Changing a minibinder against an amidotransferase domain protein

The target is an Asn/Gln amidotransferase domain-containing protein from Chloroflexota.

Target sequence: MGLSDYDTELLTISRATADYFETALNSDTSPSNEMAKAIGNWMLGEMARLQNQTGTLLDDVNIAPGQIVELQKLVDGGTLSSSMAKAVFEKMYNTGADPQAITEADGLAQISDSDAVGAAIDDAISANPQPVWDYLEGKESAMQFLVGQVMRITRGKANPQMTTELLKNKLEAMK

Starting binder: MSRRERRRERLRRLEKEELEEFAELAVDEPELIDELGQPVDEEAEDEALERMLRRIYERRRRR

In silico complex, binder last:
């Protein structure tokens, strides 16, 4: 099992680090290897960076282990981009607030509803007939232009991976 | 594969972090994105794509 490899690596740092990891992992009812890797990455990456900046020992960190899992679920579900997740993590570190609450309060949620993204795509296509034709004729920059228009229509809220996938599917169907 | 073809293929397969930065770029620097909709030939298209990719890398490095 890949999960015990993460425990072993974290124990070489400290018992407190390993206990924190185990508590976070156990807060999820069916944790995947991907979740375990994500928890470790948060602990060894962003949390370690913030601890170094503030001189904070792990026992004094305001982030509860389960909150890391809550944050990662928002990323995995498409609610937060990776860059927004780092911003939310830092606010969790500084304030102790839950990731969902920070996401809502700061208006950081991406639009990941496929109907809502699809509607924005339709608007972008309708508003930009020449770039649509340019894409169909083989100009690849037109694809990125159209994705950019969806981002502008949604004020940066549309999930960009979903946007790219759905836009490409719709444009290819027009061929 | 030519340099131009490699650039276009890379654009088609933007990695998750690059695409997330592109989404922010589209809101913050819309003029750069507008250039992607205007190229009149392959050279202009390549130049617009290169400027976009360079700007994405610059913004990621500052994070």
């Amino acid at each position: 099992m890949g999960l015990s490899d993460y425990d072993t690596e974290l124990l070489t740092i400290s018992r407190a680090t390993a206990d924190y990891f185990e508590t976070a992992l156990n807060s999820d009812t069916s944790p995947s290897n991907e979740m375990a890797k994500a928890i470790g990455n948060w602990m060894l990456g962003e949390m370690a960076r913030l601890q170094n900046q503030t001189g904070t020992l792990l026992d004094d960190v305001n982030i509860a282990p389960g909150q890391i899992v809550e944050l990662q679920k928002l990323v995995d579900g498409g609610t937060l981009s990776s860059s927004m997740a780092k911003a939310v993590f830092e606010k969790m570190y500084n304030t102790g607030a839950d990731p969902q609450a920070i996401t809502e309060a700061d208006g950081l949620a991406q639009i990941s509803d496929s109907d809502a993204v699809g509607a924005a795509i339709d608007d972008a296509i309708s508003a930009n007939p020449q770039p649509v034709w340019d894409y169909l004729e083989g100009k690849e920059s037109a694809m990125q232009f159209l994705v950019g228009q969806v981002m502008r229509i949604t004020r940066g809220k549309a999930n960009p991976q979903m946007t790219t996938e759905l836009l490409k599917n719709k444009l290819e169907a027009m061929k | 594969m030519s340099r131009r073809e490699r650039r276009r293929e890379r654009l088609r397969r933007l990695e998750k972090e690059e695409l997330e930065e592109f989404a922010e770029l589209a809101v913050d620097e819309p003029e750069l994105i507008d250039e992607l909709g205007q190229p009149v030939d392959e050279e202009a298209e390549d130049e617009a794509l290169e400027r976009m990719l360079r700007r994405i890398y610059e913004r990621r490095r500052r994070r």

All structures and binding effects here are computed predictions, not measurements.

1. Will the target be bound less tightly after L11I/K16Y/L19I/I33V? Result: Yes, much less tightly, the prediction says. In the starting binder, L11 rests against target Q144 and I33 against target F145, while K16 and L19 meet target Q161, K16 through a backbone hydrogen bond. Isoleucine branches closer to the backbone than leucine and may fit those spots poorly, but the mutant has no reliable bound structure to check. The starting design stays.

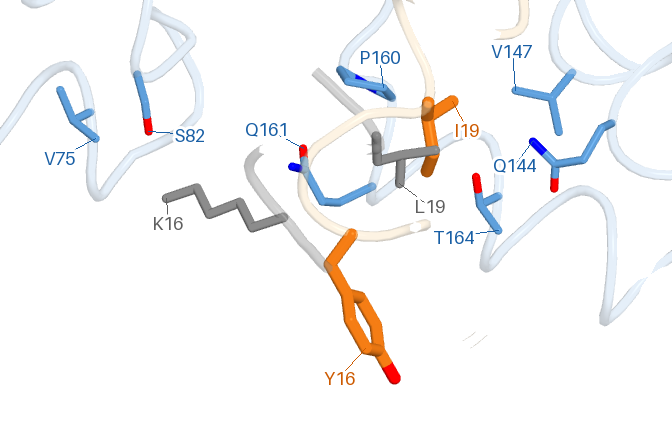
L19I and K16Y overlaid on the earlier pose near target P160 and Q161, with old side chains gray, new ones orange and target residues blue. Only one of the repeated predictions is pictured each time, with dashes for its possible hydrogen bonds; the text follows the consensus of the predictions, so the two can differ.

2. Does E15S/I33V reduce the binder's affinity for the target? Result: No, predicted affinity increases. In the third helix, the smaller V33 keeps isoleucine's nonpolar contact with target F145, and position 15 has no lasting contact before or after. Binder R4 and L11 pick up target G138 and E140, while binder E45 loses target K139. The first helix may be settling differently, though neither change can take the credit alone. Both are carried forward.

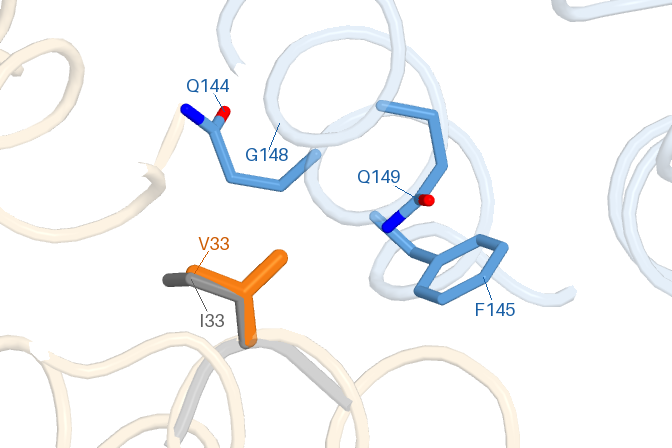
I33V beside target Q144, F145 and G148.

3. Is L19M/L25F/P30E/G37K a better binder, a worse one, or equivalent? Result: A far worse binder by prediction, with no dependable placement on the target. In the best design so far, L19 lies against target P160 and Q161, and P30 against target R152. Binder G37 grazes target P131, D134 and F145, and L25 has no stable partner. Glutamate might pair with R152, but it gives up proline's rigidity, and lysine may crowd the space beside G37. The mutant is dropped.

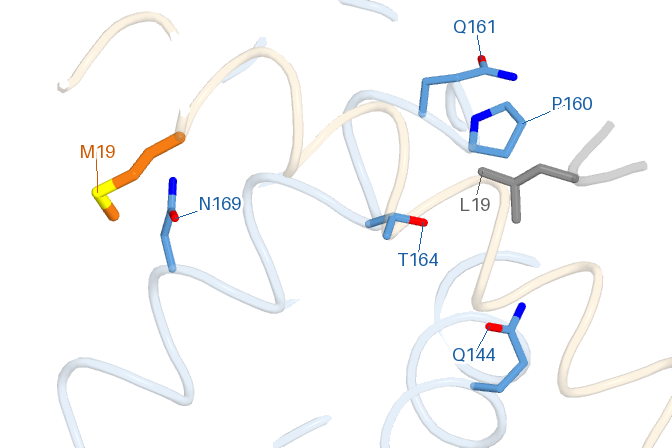
L19M overlaid on the earlier pose near target P160, Q161 and T164.

4. Does R8E/E17S/F22Y/E45H leave the binder's affinity intact? Result: No, predicted affinity drops sharply, and the binding mode becomes uncertain. R8E puts a like charge where the binder had a salt bridge to target E140. E45H removes a carboxylate that hydrogen-bonds to the backbone of target E140 and S141. F22Y adds a hydroxyl to a ring nestled against target Q144, V147 and G148, while binder E17 only brushed target S82. Any of the first three could plausibly hurt, and nothing is kept.

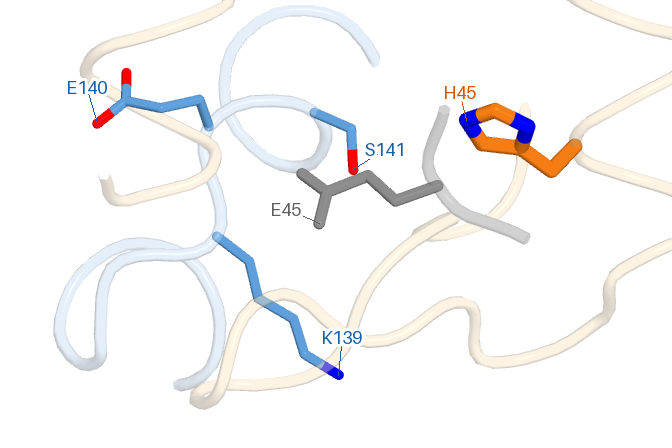
E45H overlaid on the earlier pose beside target K139, E140 and S141.

5. Does the binder bind the target better with K16L/E20Y/E24K/E45I? Result: No, it is expected to bind much worse, and no convincing complex emerges. Binder K16 gives up its charge next to target Q161. The replaced glutamates all hydrogen-bond to target serines: E20 to S82, E24 to S83 and E45 to S141. Losing these acceptors together is a likely cost, and isoleucine's side chain cannot hydrogen-bond at all. The best design so far stands.

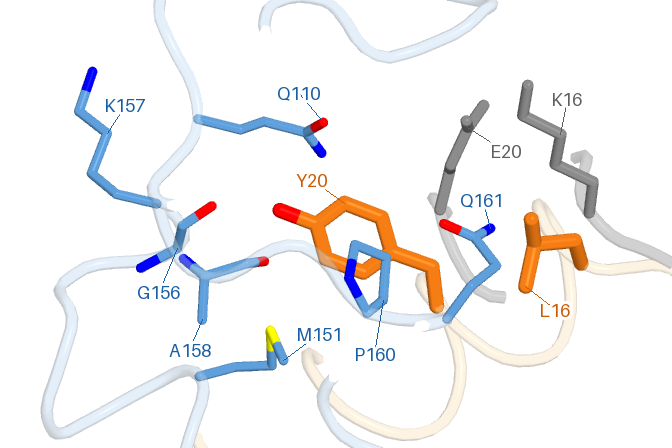
E20Y and K16L overlaid on the earlier pose near target K157, P160 and Q161.

6. Does A26K/E45R retain, exceed or fall short of the binding of the best design so far? Result: It falls far short in the prediction, without a trustworthy pose. Binder A26, in the second helix, sits against target G148 and M151, where a long, charged lysine probably lacks room. Arginine at binder position 45 donates hydrogen bonds where glutamate could accept them from the target backbone. Either could explain the loss, and both are discarded.

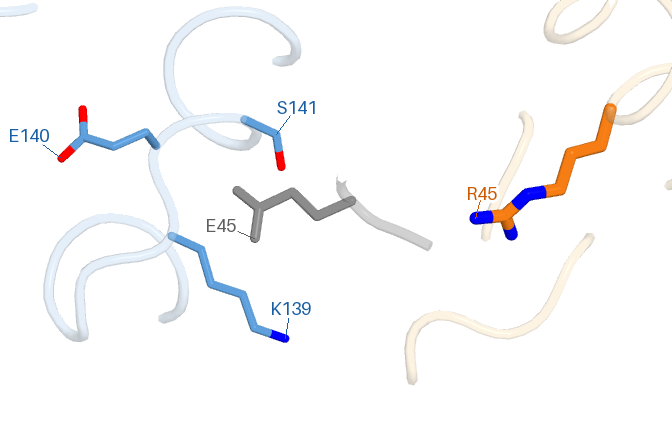
E45R overlaid on the earlier pose beside target K139, E140 and S141.

7. Will the target be bound less tightly after E17Q/E24Q/L36I/E45A? Result: Yes, modelled binding is far weaker. Binder I36 keeps the backbone hydrogen bond and contact with target S141, but loses leucine's reach to target Q144 and F145. Binder A45 lets go of target E140 and S141, Q24 of target S83, and Q17 no longer skims target S82. Binder M52 also leaves target Q144. The loss seems spread across packing and polar contacts, and the mutant is set aside.

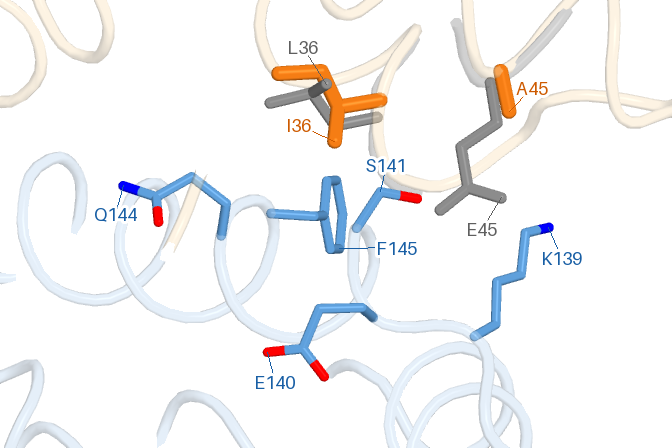
L36I and E45A near target E140, S141, Q144 and F145.

8. Does L19M/V33Y reduce the binder's affinity for the target? Result: Yes, computed affinity decreases greatly, and the binder finds no clear seat. Methionine is more flexible than the leucine that lay on target P160 and Q161, and tyrosine is much bulkier than the valine touching target F145. L19M also appeared in mutant 3, which makes it a suspect, but crowding at position 33 is equally plausible. Neither is kept.

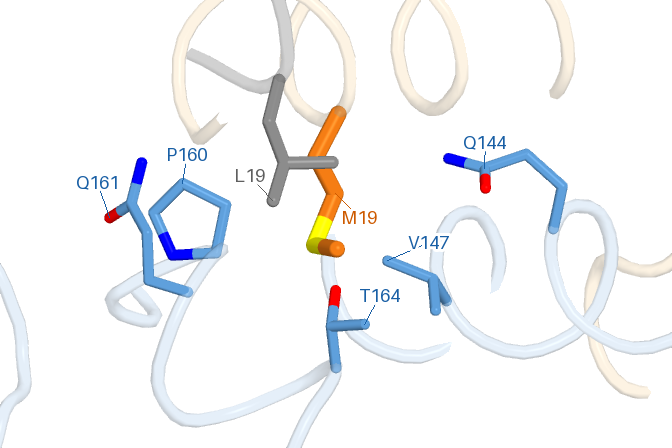
L19M overlaid on the earlier pose near target V147, P160 and Q161.

9. How does E18S/Q38Y rate: better binder, worse binder or equivalent? Result: A much worse binder, as predicted. Neither loop position held the target before, and S18 still does not. Y38 now lies against target P131, D134, A142 and F145 and hydrogen-bonds to D134. But the pose shifts: binder L19 gains target V147, while binder R4 loses target G138 and R8 loses its salt bridge to target E140. The new contacts may not repay that rearrangement, and the mutant is dropped.

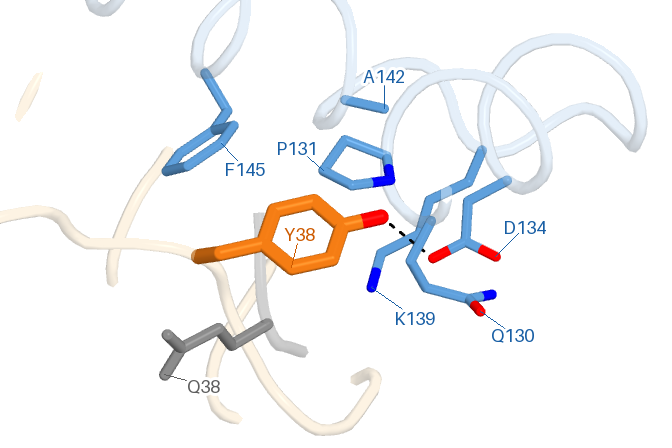
Q38Y among target P131, D134, A142 and F145.

10. Does L19Y/E20N/F22H/G37F leave affinity intact? Result: No, the prediction shows a steep drop and no credible docking. Three changes fall on the binder's second helix. Tyrosine adds bulk by target P160, asparagine shortens the reach to target S82, and histidine puts a polar ring against target V147 and G148. Phenylalanine at binder position 37 may also collide near target F145. Their effects cannot be separated, and none is retained.

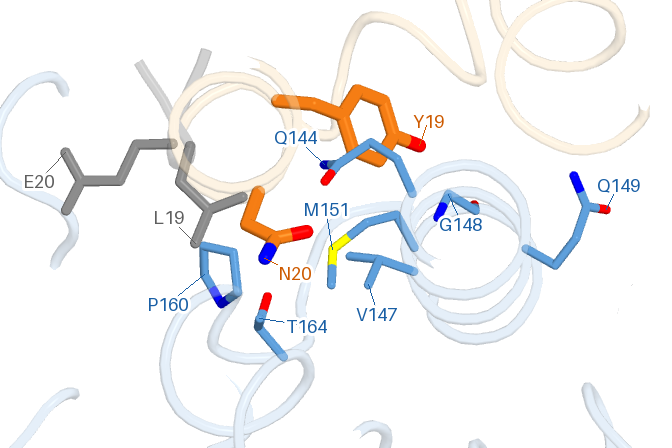
L19Y and E20N overlaid on the earlier pose near target V147, M151 and P160.

11. Does the binder bind better with E20W/V27N/L36F/E45Q? Result: No, far worse in the model, which leaves its position unresolved. The binder trades E20, a partner of target S82, for a large ring, and V27, which leans on target R155, for a polar amide. Phenylalanine may overfill L36's place by target Q144 and F145. Glutamine keeps E45's length but lacks its charge, possibly weakening the hold on target S141. The best design so far is unchanged.

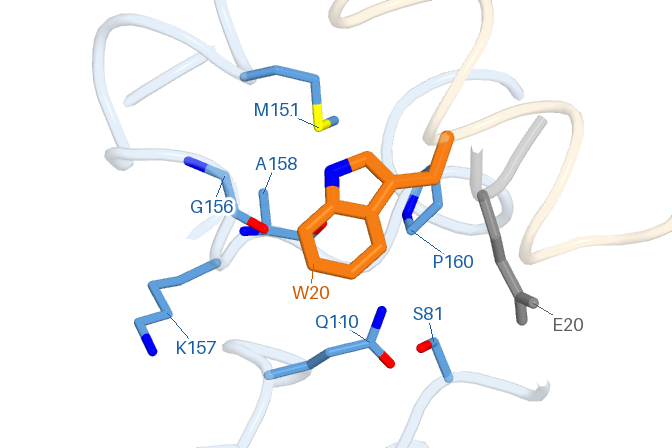
E20W overlaid on the earlier pose near target S81, K157 and P160.

12. Does L14E/D34S/P39S/E45S retain, exceed or fall short of the best design so far? Result: Predicted binding falls well short, and the complex is poorly defined. Serine cannot replace binder D34's salt bridge to target R152, and is probably too short for E45's bonds to target E140 and S141. Binder L14 and P39 only graze the target, at Q144 and at K139 and S141 respectively, though losing proline may loosen its loop. These changes are not kept.

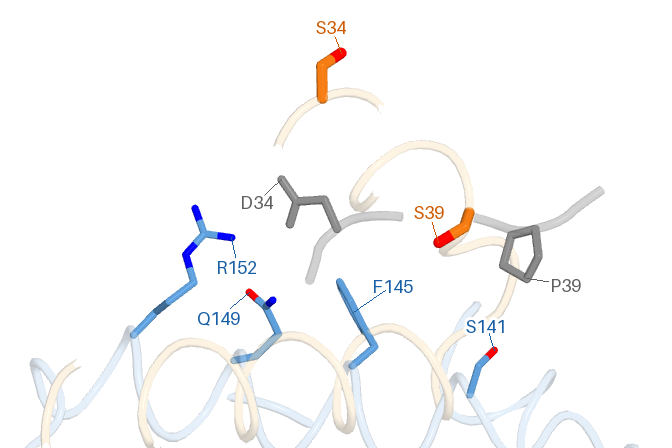
D34S and P39S overlaid on the earlier pose near target S141, F145 and R152.

13. Will the target be bound less tightly after R4Y/R8H/L11M/V33L? Result: Yes, less tightly by prediction. In the binder's first helix, Y4 loses target G138, H8 gives up the salt bridge to target E140, and M11 keeps only target Q144. The longer L33 reaches beyond target F145 to G148 and R152. Binder V27 gains target M151 as A26 loses it, and binder L36 parts from target S141. The losses around E140 and S141 appear to outweigh the gains, and the mutant is dropped.

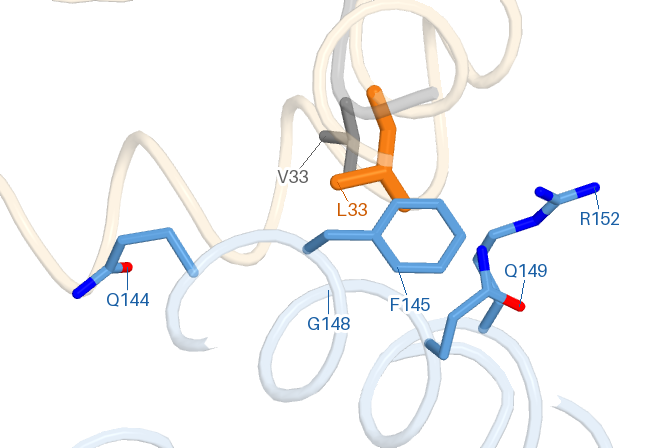
V33L beside target F145, G148 and R152.

14. Does K16G/E18S/Q38Y/M52I reduce the binder's affinity? Result: No, modelled affinity rises. Binder Y38 rests its ring on target P131 and F145 and hydrogen-bonds to target N128, while S18 stays clear. Binder G16 releases target Q161, I52 releases target Q144, and R4 and R8 lose their contacts. In exchange, binder L11 gains target S141, and L14 settles on target Q144 with a backbone hydrogen bond. Only K16G/M52I separates this from mutant 9, so that pair makes the difference, perhaps because a flexible glycine lets the first helix reseat. All four changes are carried forward.

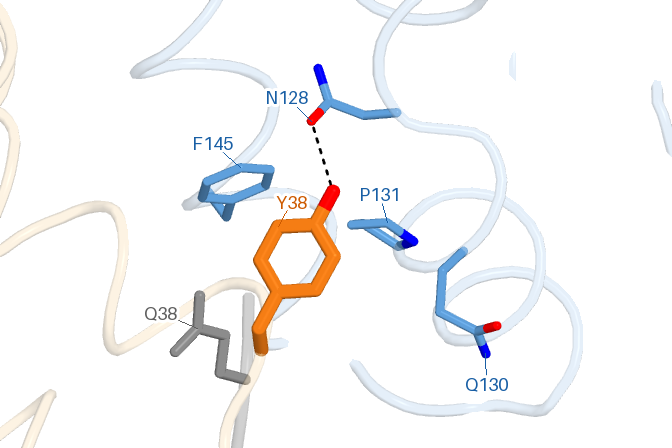
Q38Y beside target N128, P131 and F145.

15. Is S15P/V33I/L36R/Y38F better, worse or equivalent? Result: Much worse in the prediction, with no reliable bound arrangement. Proline may distort the end of the binder's first helix, near target Q144. Arginine brings charge into L36's contact with target Q144 and F145, and F38 lacks the hydroxyl for a bond to target N128. V33I merely restores the starting residue against target F145. The best design so far stays.

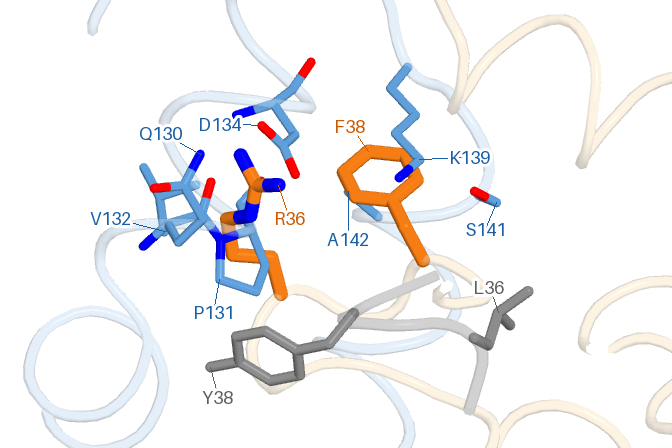
Y38F and L36R overlaid on the earlier pose near target P131, D134 and S141.

16. Does S15F/Y38Q leave the binder's affinity intact? Result: No, expected affinity plunges, and the pose is uncertain. Restoring binder Q38 removes the ring that covered target P131 and F145 and bonded to N128. Phenylalanine adds bulk where binder S15 lightly touched target Q144. Earlier designs docked with Q38, so either this one depends on tyrosine or F15 is disruptive. The mutant is discarded.

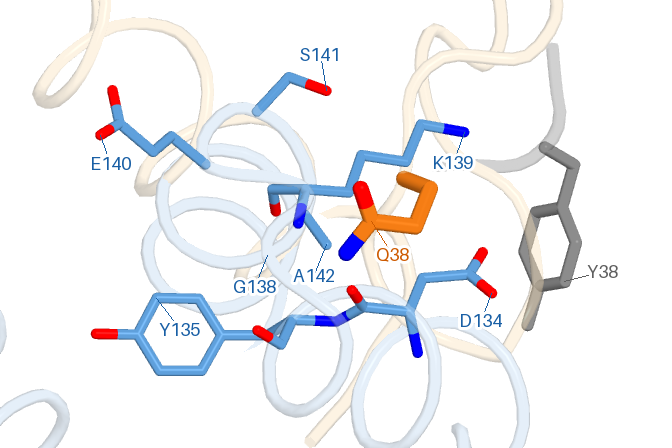
Y38Q overlaid on the earlier pose near target D134, K139 and S141.

The best design overall is mutant 14, which differs from the start by E15S/K16G/E18S/I33V/Q38Y/M52I. It is predicted to bind far better than the starting binder, with a confidently modelled interface.

Final binder: MSRRERRRERLRRLSGESLEEFAELAVDEPELVDELGYPVDEEAEDEALERILRRIYERRRRR

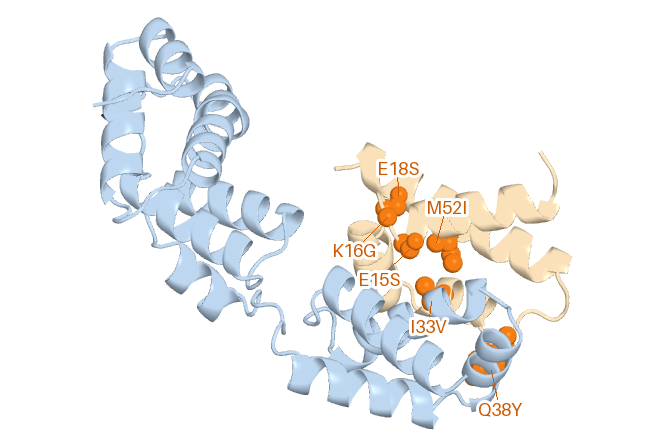
The final complex, with the target pale blue, the binder pale orange and side chains that differ from the start as orange spheres.

The predictions favor a binder that covers the target helix running from S141 to R152 with nonpolar side chains. Binder L11 and L14 meet target Q144, F22 lies over V147 and G148, and V33 and L36 rest on F145. Small alanines at binder positions 23 and 26 fit against target M151 and G148, with L19 by P160, V27 by M151 and R155, and P30 by R152. Around that core, the favored polar contacts are binder D34 to target R152, E24 to S83 and E45 to S141. Tyrosine at binder position 38 extends the interface to target N128 and P131, but is favored only alongside K16G/M52I.

The predictions disfavor replacing binder L19, L36 or E45, and adding bulk or charge to the core, though every such change came with others and none is individually proven costly. They also caution against judging a change by its own new contacts, since the rest of the binder may lose its hold in making them.